Client: The target is a MafI family immunity protein: MMVLKIDESKLLTDMYSDEYFPNHLVDKLKSILLTACKEIESQKPKKLEELYTITCQATELINDLQGEFEESDSEIETVARDDIVSSFEYIATMYGFTNADLEELVATRDW

The starting binder is: MSYYSMSRREKIAEIRKLIRLIDRNFDDLDLGFAYMYRVRHRYKDRRRYYRDLRNFVDRKIRRIRKKIRKIEELLRLL

Modelled complex:
């Protein structure tokens, strides 16, 4: 997946470095984030509300991964939450939204 | 669920793993409260902060209870 402004190696670095999180599931999580980046590039949001719609849709897809993490004896827990929020902050910043409310970026999370 | 197809040795190993995962969930309660305190300034709405904290606690409780039920089932099948 091609995104213009994101260095993929900066995404989810804490989760990749922790063996508690299976790499193939972290890869699925990263793919959701990169798809969100593609949506930002396509829709070109001008307002924070429009950005939050995109990131919350991505967040709902992340919610759906929880079962797969559990099946692998893992969980989207505090380490993962912090890493995901930091990754969304990086994405928002790189697309020009340096004042995004981090809790609004993931408002639809149940993790 | 393939608990019925597991050997006795495999069931005991699974029980031990579930116990360790429960212990990790208790450790995450400590980390999660620390996280919520650290990020409290990001919340403009006190009701949303409480909702997120309550959801976190409820989720940990559900995950621990689910693992306890799995242990009980494995013990029954030994």
């Amino acid at each position: 997946m091609m995104v213009l402004k994101i260095d993929e190696s900066k995404l989810l670095t804490d989760m990749y470095s922790d063996e508690y999180f299976p790499n193939h599931l972290v890869d699925k999580l990263k793919s959701i984030l990169l798809t969100a980046c593609k949506e930002i590039e396509s829709q070109k949001p001008k307002k924070l509300e429009e950005l939050y719609t995109i990131t919350c849709q991505a967040t709902e897809l992340i919610n759906d991964l929880q079962g797969e993490f559990e099946e692998s004896d893992s969980e989207i827990e505090t380490v993962a939450r912090d890493d995901i929020v930091s990754s969304f902050e990086y994405i928002a910043t790189m697309y020009g939204f340096t004042n995004a409310d981090l809790e609004e970026l993931v408002a639809t999370r149940d993790w | 669920m393939s608990y019925y197809s597991m050997s006795r040795r495999e069931k005991i190993a699974e029980i031990r793993k579930l116990i360790r995962l429960i212990d990790r969930n208790f450790d995450d309660l400590d980390l999660g409260f620390a996280y919520m305190y650290r990020v409290r300034h990001r919340y403009k709405d006190r009701r949303r902060y409480y909702r997120d904290l309550r959801n976190f606690v409820d989720r940990k409780i559900r995950r621990i209870r689910k693992k306890i039920r799995k242990i009980e089932e494995l013990l029954r099948l030994l």

Consultant: Every structure and binding outcome here is computed rather than measured.

Client: The first trial makes G32A and R48L in the binder. G32's backbone hydrogen-bonds to target T78, while R48 contacts target E103, E104 and A107. Does the pair favour or disfavour predicted binding?

Consultant: It strongly disfavours predicted binding, so the start remains the working design. No reliable pose emerges. Alanine may crowd T78, or leucine may cost the salt bridge to E104, but the two effects can't be separated.

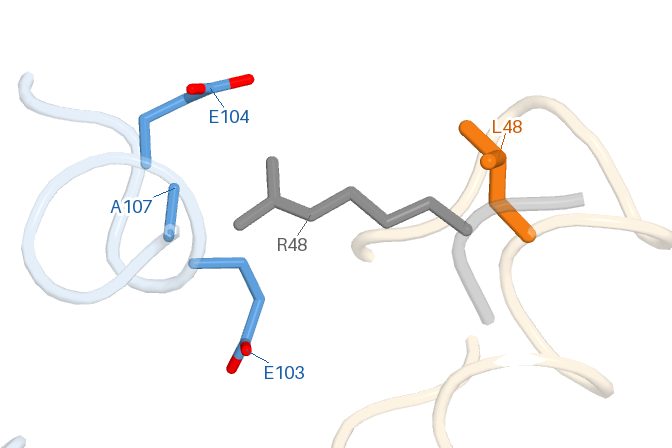
R48L overlaid on the earlier pose by target E103, E104 and A107, with the old side chain gray, the new orange and target residues blue. Throughout, dashed lines are the polar contacts of just the one model drawn; only those that persist from model to model count as bonds in the text.

Client: Binder R51 has no steady target contact. Would R51K strengthen the modelled grip?

Consultant: Yes, predicted binding improves, and this becomes the working design. K51 makes no lasting contact either. A like-charge pairing between binder R59 and target R109 disappears, so the benefit may be indirect.

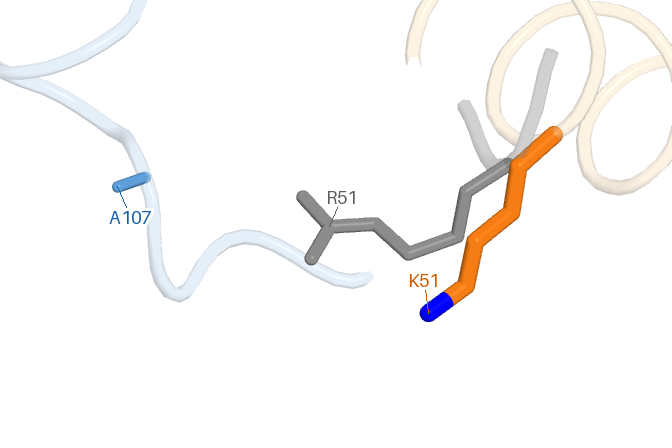
R51K, shown with target A107.

Client: Binder Y35 rests against target T78, R81 and D82, while K44 and K60 form salt bridges with target D101 and E75. Is a Y35E, K44Y, K60M variant predicted to bind less well?

Consultant: Yes, its predicted binding is far weaker, with no dependable placement. Removing two positive charges and adding a negative one probably suits this acidic surface poorly.

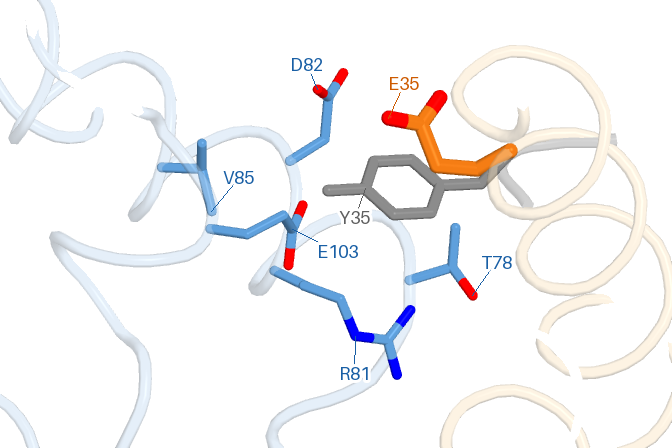
Y35E overlaid on the earlier pose, near target T78, R81 and D82.

Client: Binder F56 only grazes target T78 and R81. How does F56L stack up against the working design?

Consultant: Far behind on predicted binding. L56 still brushes R81, and binder Y43 loses its hydrogen bond to target E103. Such small changes hardly explain the drop; perhaps the ring supports neighbouring interface residues.

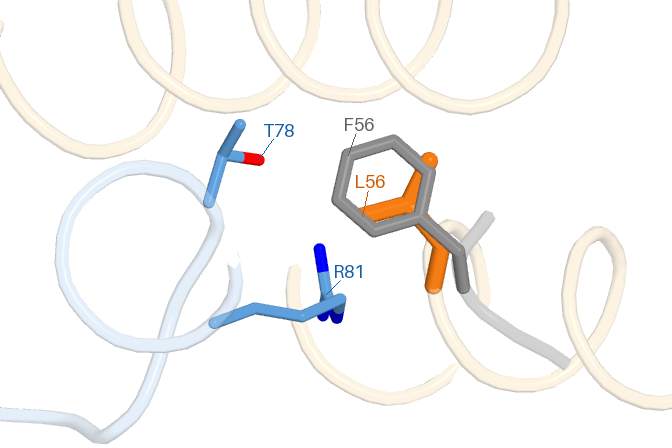
F56L beside target T78 and R81.

Client: M1S changes a binder residue with no regular target contact, and Y35E replaces the ring lying on target T78, R81 and D82. Are they expected to favour binding?

Consultant: They heavily disfavour modelled binding, leaving no convincing pose. Y35E is the likelier cause, since it trades aromatic packing for a negative charge near D82, though it isn't isolated here.

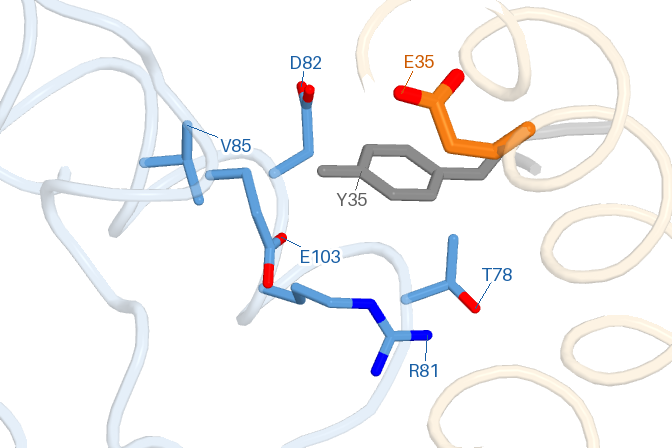
Y35E with target T78, R81, D82, V85 and E103.

Client: Binder D52 forms a salt bridge with target R109 but sits near the target's acidic E103. Would D52Q tighten the computed grip?

Consultant: No, the predicted grip is much weaker. Q52 hydrogen-bonds to R109, including its backbone. In this design, those neutral bonds may not repay the lost charge pairing.

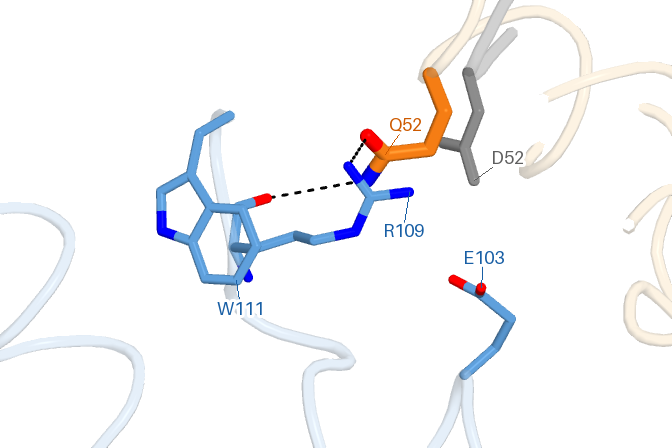
D52Q among target E103, R109 and W111.

Client: Next come R59G, R63V and K66P. Binder R59 contacts target D110 and W111 and lies near R81; R63 pairs with target E70 and E75, and K66 with E70. Would this variant be expected to bind less well?

Consultant: No, it is predicted to bind about as well, and isn't kept. V63 packs against E75, while G59 and P66 have no stable partners. Binder R48 gains packing on target A107, and K44 loses its bridge to target D101. This stretch of the second helix seems tolerant, even of proline, though the contacts don't explain why.

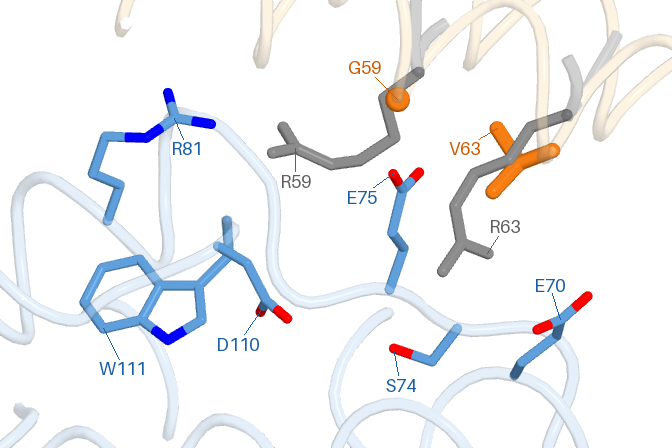
R63V and R59G with target E70, E75, R81, D110 and W111.

Client: How do M1S, K51E and F56Y together compare with the working design? Of these binder residues, only F56 reaches the target, lightly, at T78 and R81.

Consultant: They fall far behind in predicted binding. Y56 hydrogen-bonds to T78, while S1 and E51 stay unengaged. The hydroxyl may be awkward to bury, or the charge reversal may weaken attraction to the acidic target.

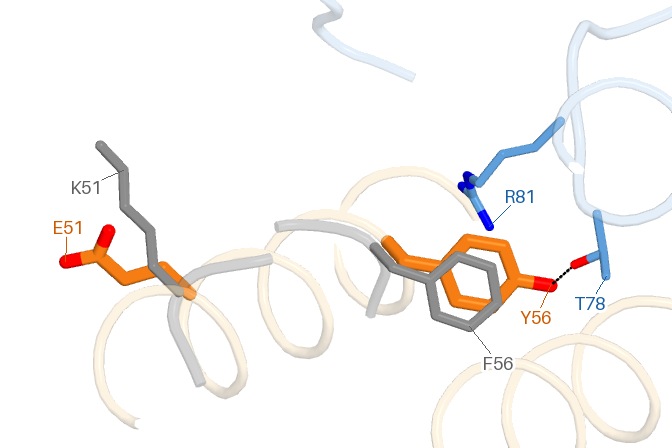
F56Y and K51E with target T78 and R81.

Client: Does Y35D alone, replacing the binder's ring against target T78, R81 and D82, favour or disfavour modelled binding?

Consultant: It sharply disfavours computed binding, and no trustworthy pose remains. This isolates position 35. As with glutamate, lost packing and repulsion from D82 are plausible reasons.

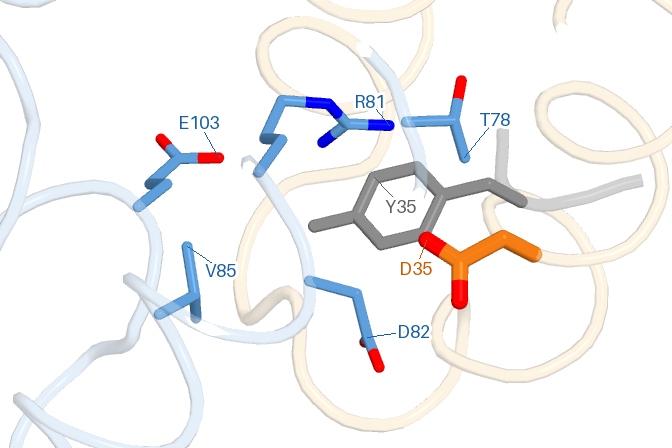
Y35D with target T78, R81, D82, V85 and E103.

Client: Binder L31 packs against target T78, and binder E73 has no steady target partner. Would L31D with E73R strengthen the modelled hold?

Consultant: No, the predicted hold is far weaker, with no reliable placement. Aspartate is costly to shield from water, so it probably suits this packing site badly, although E73R could contribute.

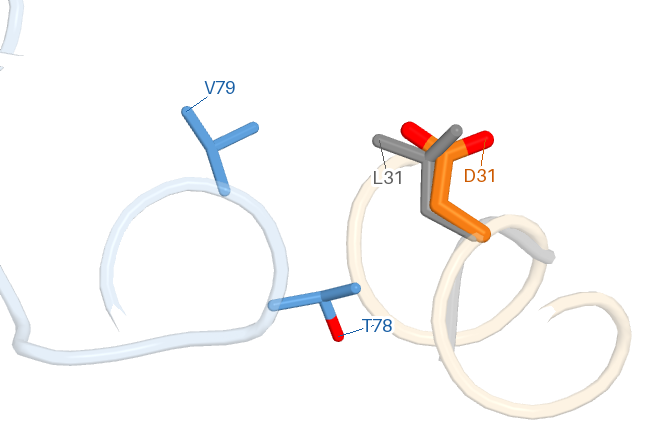
L31D overlaid on the earlier pose, near target T78 and V79.

Client: Is an S2D, H41G, R59K variant predicted to bind less well? Binder S2 and H41 lack lasting contacts. R59 bonds to target D110's backbone, leans on target W111 and sits near the target's positive R81.

Consultant: No, it is expected to bind better, and all three mutations join the working design. K59 keeps the D110 bond and adds a hydrogen bond to target Q66, leaving W111 and R81. That may ease repulsion, but D2 and G41, though not in steady contact, could also matter.

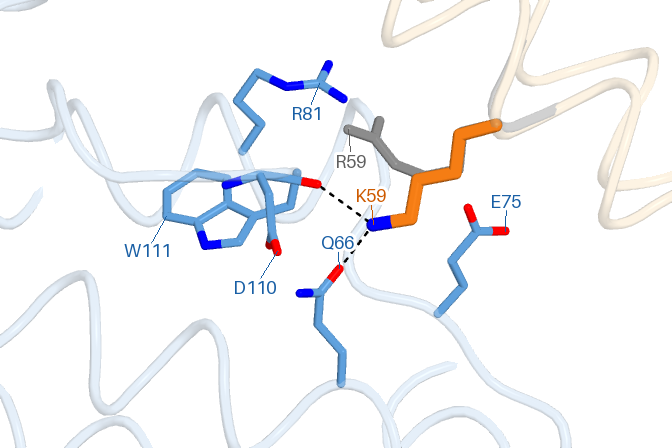
R59K with target Q66, R81, D110 and W111.

Client: Binder L31 sits against target T78, R48 now skims target E103 and A107, and K60 bridges to target E75. Where does L31M with R48P and K60Y stand?

Consultant: Far behind the working design, by prediction. M31 still meets T78, P48 has no steady contact, and Y60 hydrogen-bonds to target R81. The binder shifts, and its K17 and L21 lose target D73. Proline in the helix or the missing E75 bridge may be responsible.

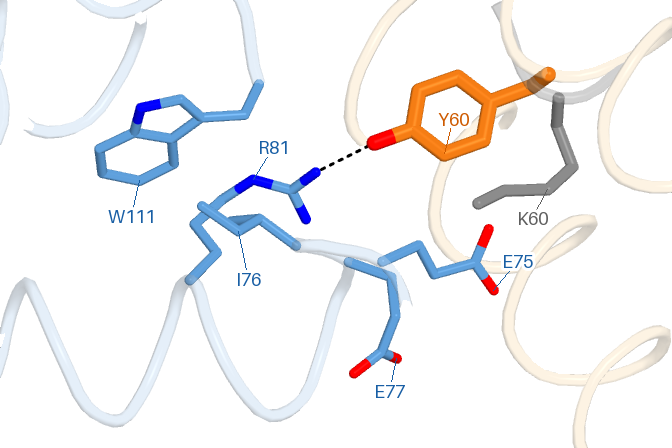
K60Y with target E75, I76, E77, R81 and W111.

Client: Binder D28 hydrogen-bonds to target T78's side chain and backbone, K44 pairs with target D101, and R48 brushes target E103 and A107. Do D28S, K44D and R48M favour computed binding?

Consultant: They greatly disfavour predicted binding, giving no credible pose. Serine may fail to reproduce both T78 bonds, and D44 could repel D101; no single mutation can be blamed.

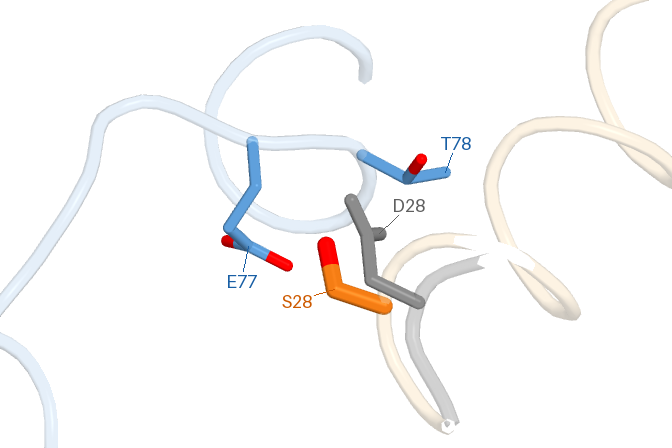
D28S overlaid on the earlier pose, beside target E77 and T78.

Client: Would L31A, shortening the binder side chain against target T78, strengthen the predicted grip?

Consultant: No, the modelled grip weakens greatly. A31 still touches T78. Binder R48 gains packing on target A107 and K59 a bridge to target D110, while R63 loses its bridge to target E70. Alanine probably buries too little surface to replace leucine.

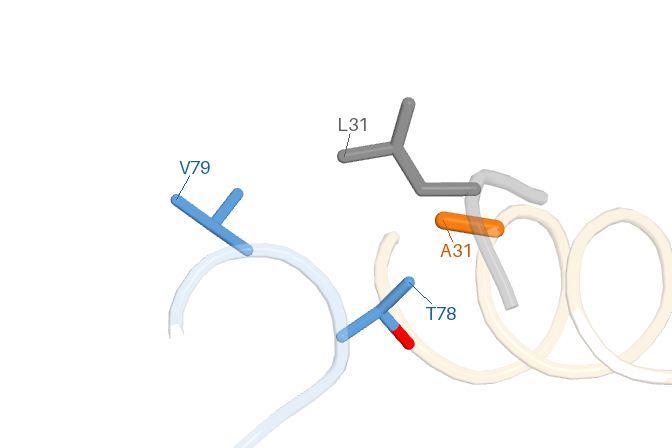
L31A beside target T78 and V79.

Client: Now L31D, R46P and K59R. Binder L31 covers target T78, R46 has no regular contact, and K59 bonds to target Q66 and D110. Would modelled binding suffer?

Consultant: Yes, severely in the prediction, with no settled pose. L31D again is a suspect, and proline may disturb the second helix. Earlier designs find a pose with R59, so that reversal is a less likely cause.

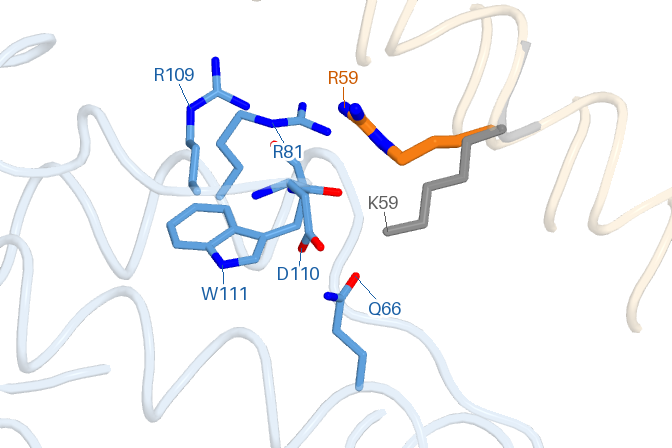
K59R overlaid on the earlier pose, near target Q66, R81, D110 and W111.

Client: Binder L21 rests on target D73, Y43 hydrogen-bonds to target E103 and R109, and K66 pairs with target E70. How does L21V with Y43H and K66H compare?

Consultant: Its predicted binding is far behind. V21 only grazes target Y20 and D73, and neither histidine holds a contact. New bridges from binder K67 and K70 to D73 apparently don't compensate. Since the variant with K66P holds level, losing Y43 or L21 seems the likelier problem.

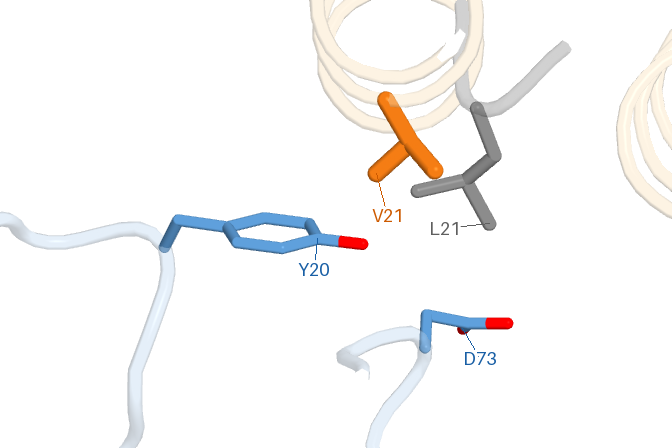
L21V beside target Y20 and D73.

Client: Binder M36 has no steady target contact, and D52 pairs with target R109 near E103. Does M36F with D52Q favour or disfavour computed binding?

Consultant: It favours predicted binding, and both are kept. F36 lightly touches target R81 and R109. Q52 packs against R109 and hydrogen-bonds to the backbones of target A107 and R109. Binder Y35 and V39 gain contacts with E103, and R48 with A107. D52Q alone does badly earlier, so F36 may help glutamine fit, but the intervening S2D, H41G and R59K could matter too.

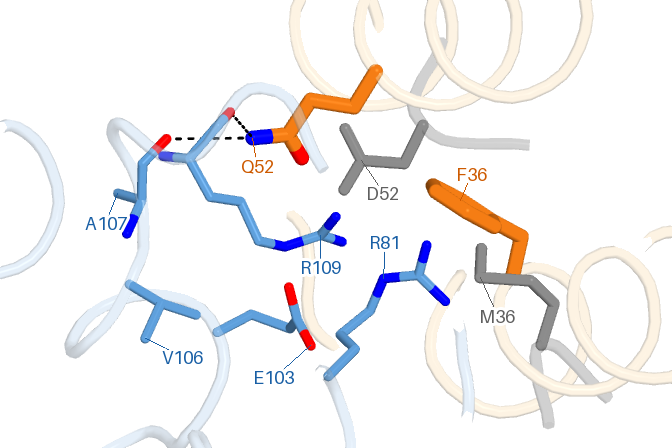
D52Q and M36F with target R81, E103, A107 and R109.

Client: Which design is best overall?

Consultant: That one, carrying S2D, M36F, H41G, R51K, D52Q and R59K. It has a confidently modelled interface and far better predicted binding than the start: MDYYSMSRREKIAEIRKLIRLIDRNFDDLDLGFAYFYRVRGRYKDRRRYYKQLRNFVDKKIRRIRKKIRKIEELLRLL

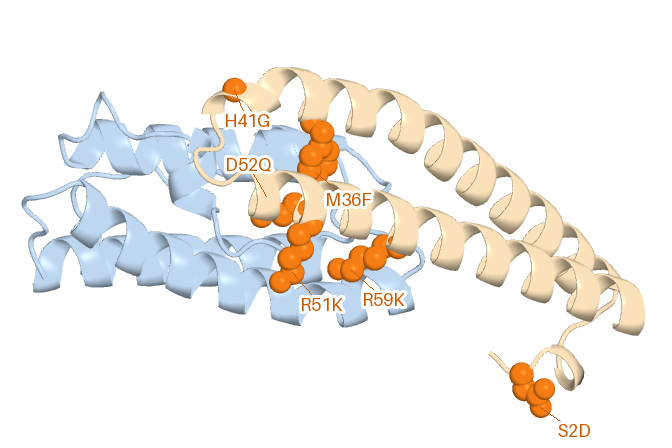
The final complex, with the target pale blue, the binder pale orange and changed side chains as orange spheres.

Client: What does this target want from a binder?

Consultant: The predictions favour close packing around target T78, with leucine at binder position 31, tyrosine at 35 and phenylalanine at 56, each supported by a single mutation. Combined trials suggest, less firmly, keeping the binder's small G32 and hydrogen-bonding D28 and Y43. Around these, positive binder residues such as K17, R38 and K60 meet the target's acidic side chains.

The predictions also favour lysine at binder position 51 and, alongside their companion mutations, K59 and the F36 and Q52 pair. They argue against acidic residues at 31 or 35, against shrinking 31 or 56, and against assuming that a mutation such as D52Q behaves alike in every design.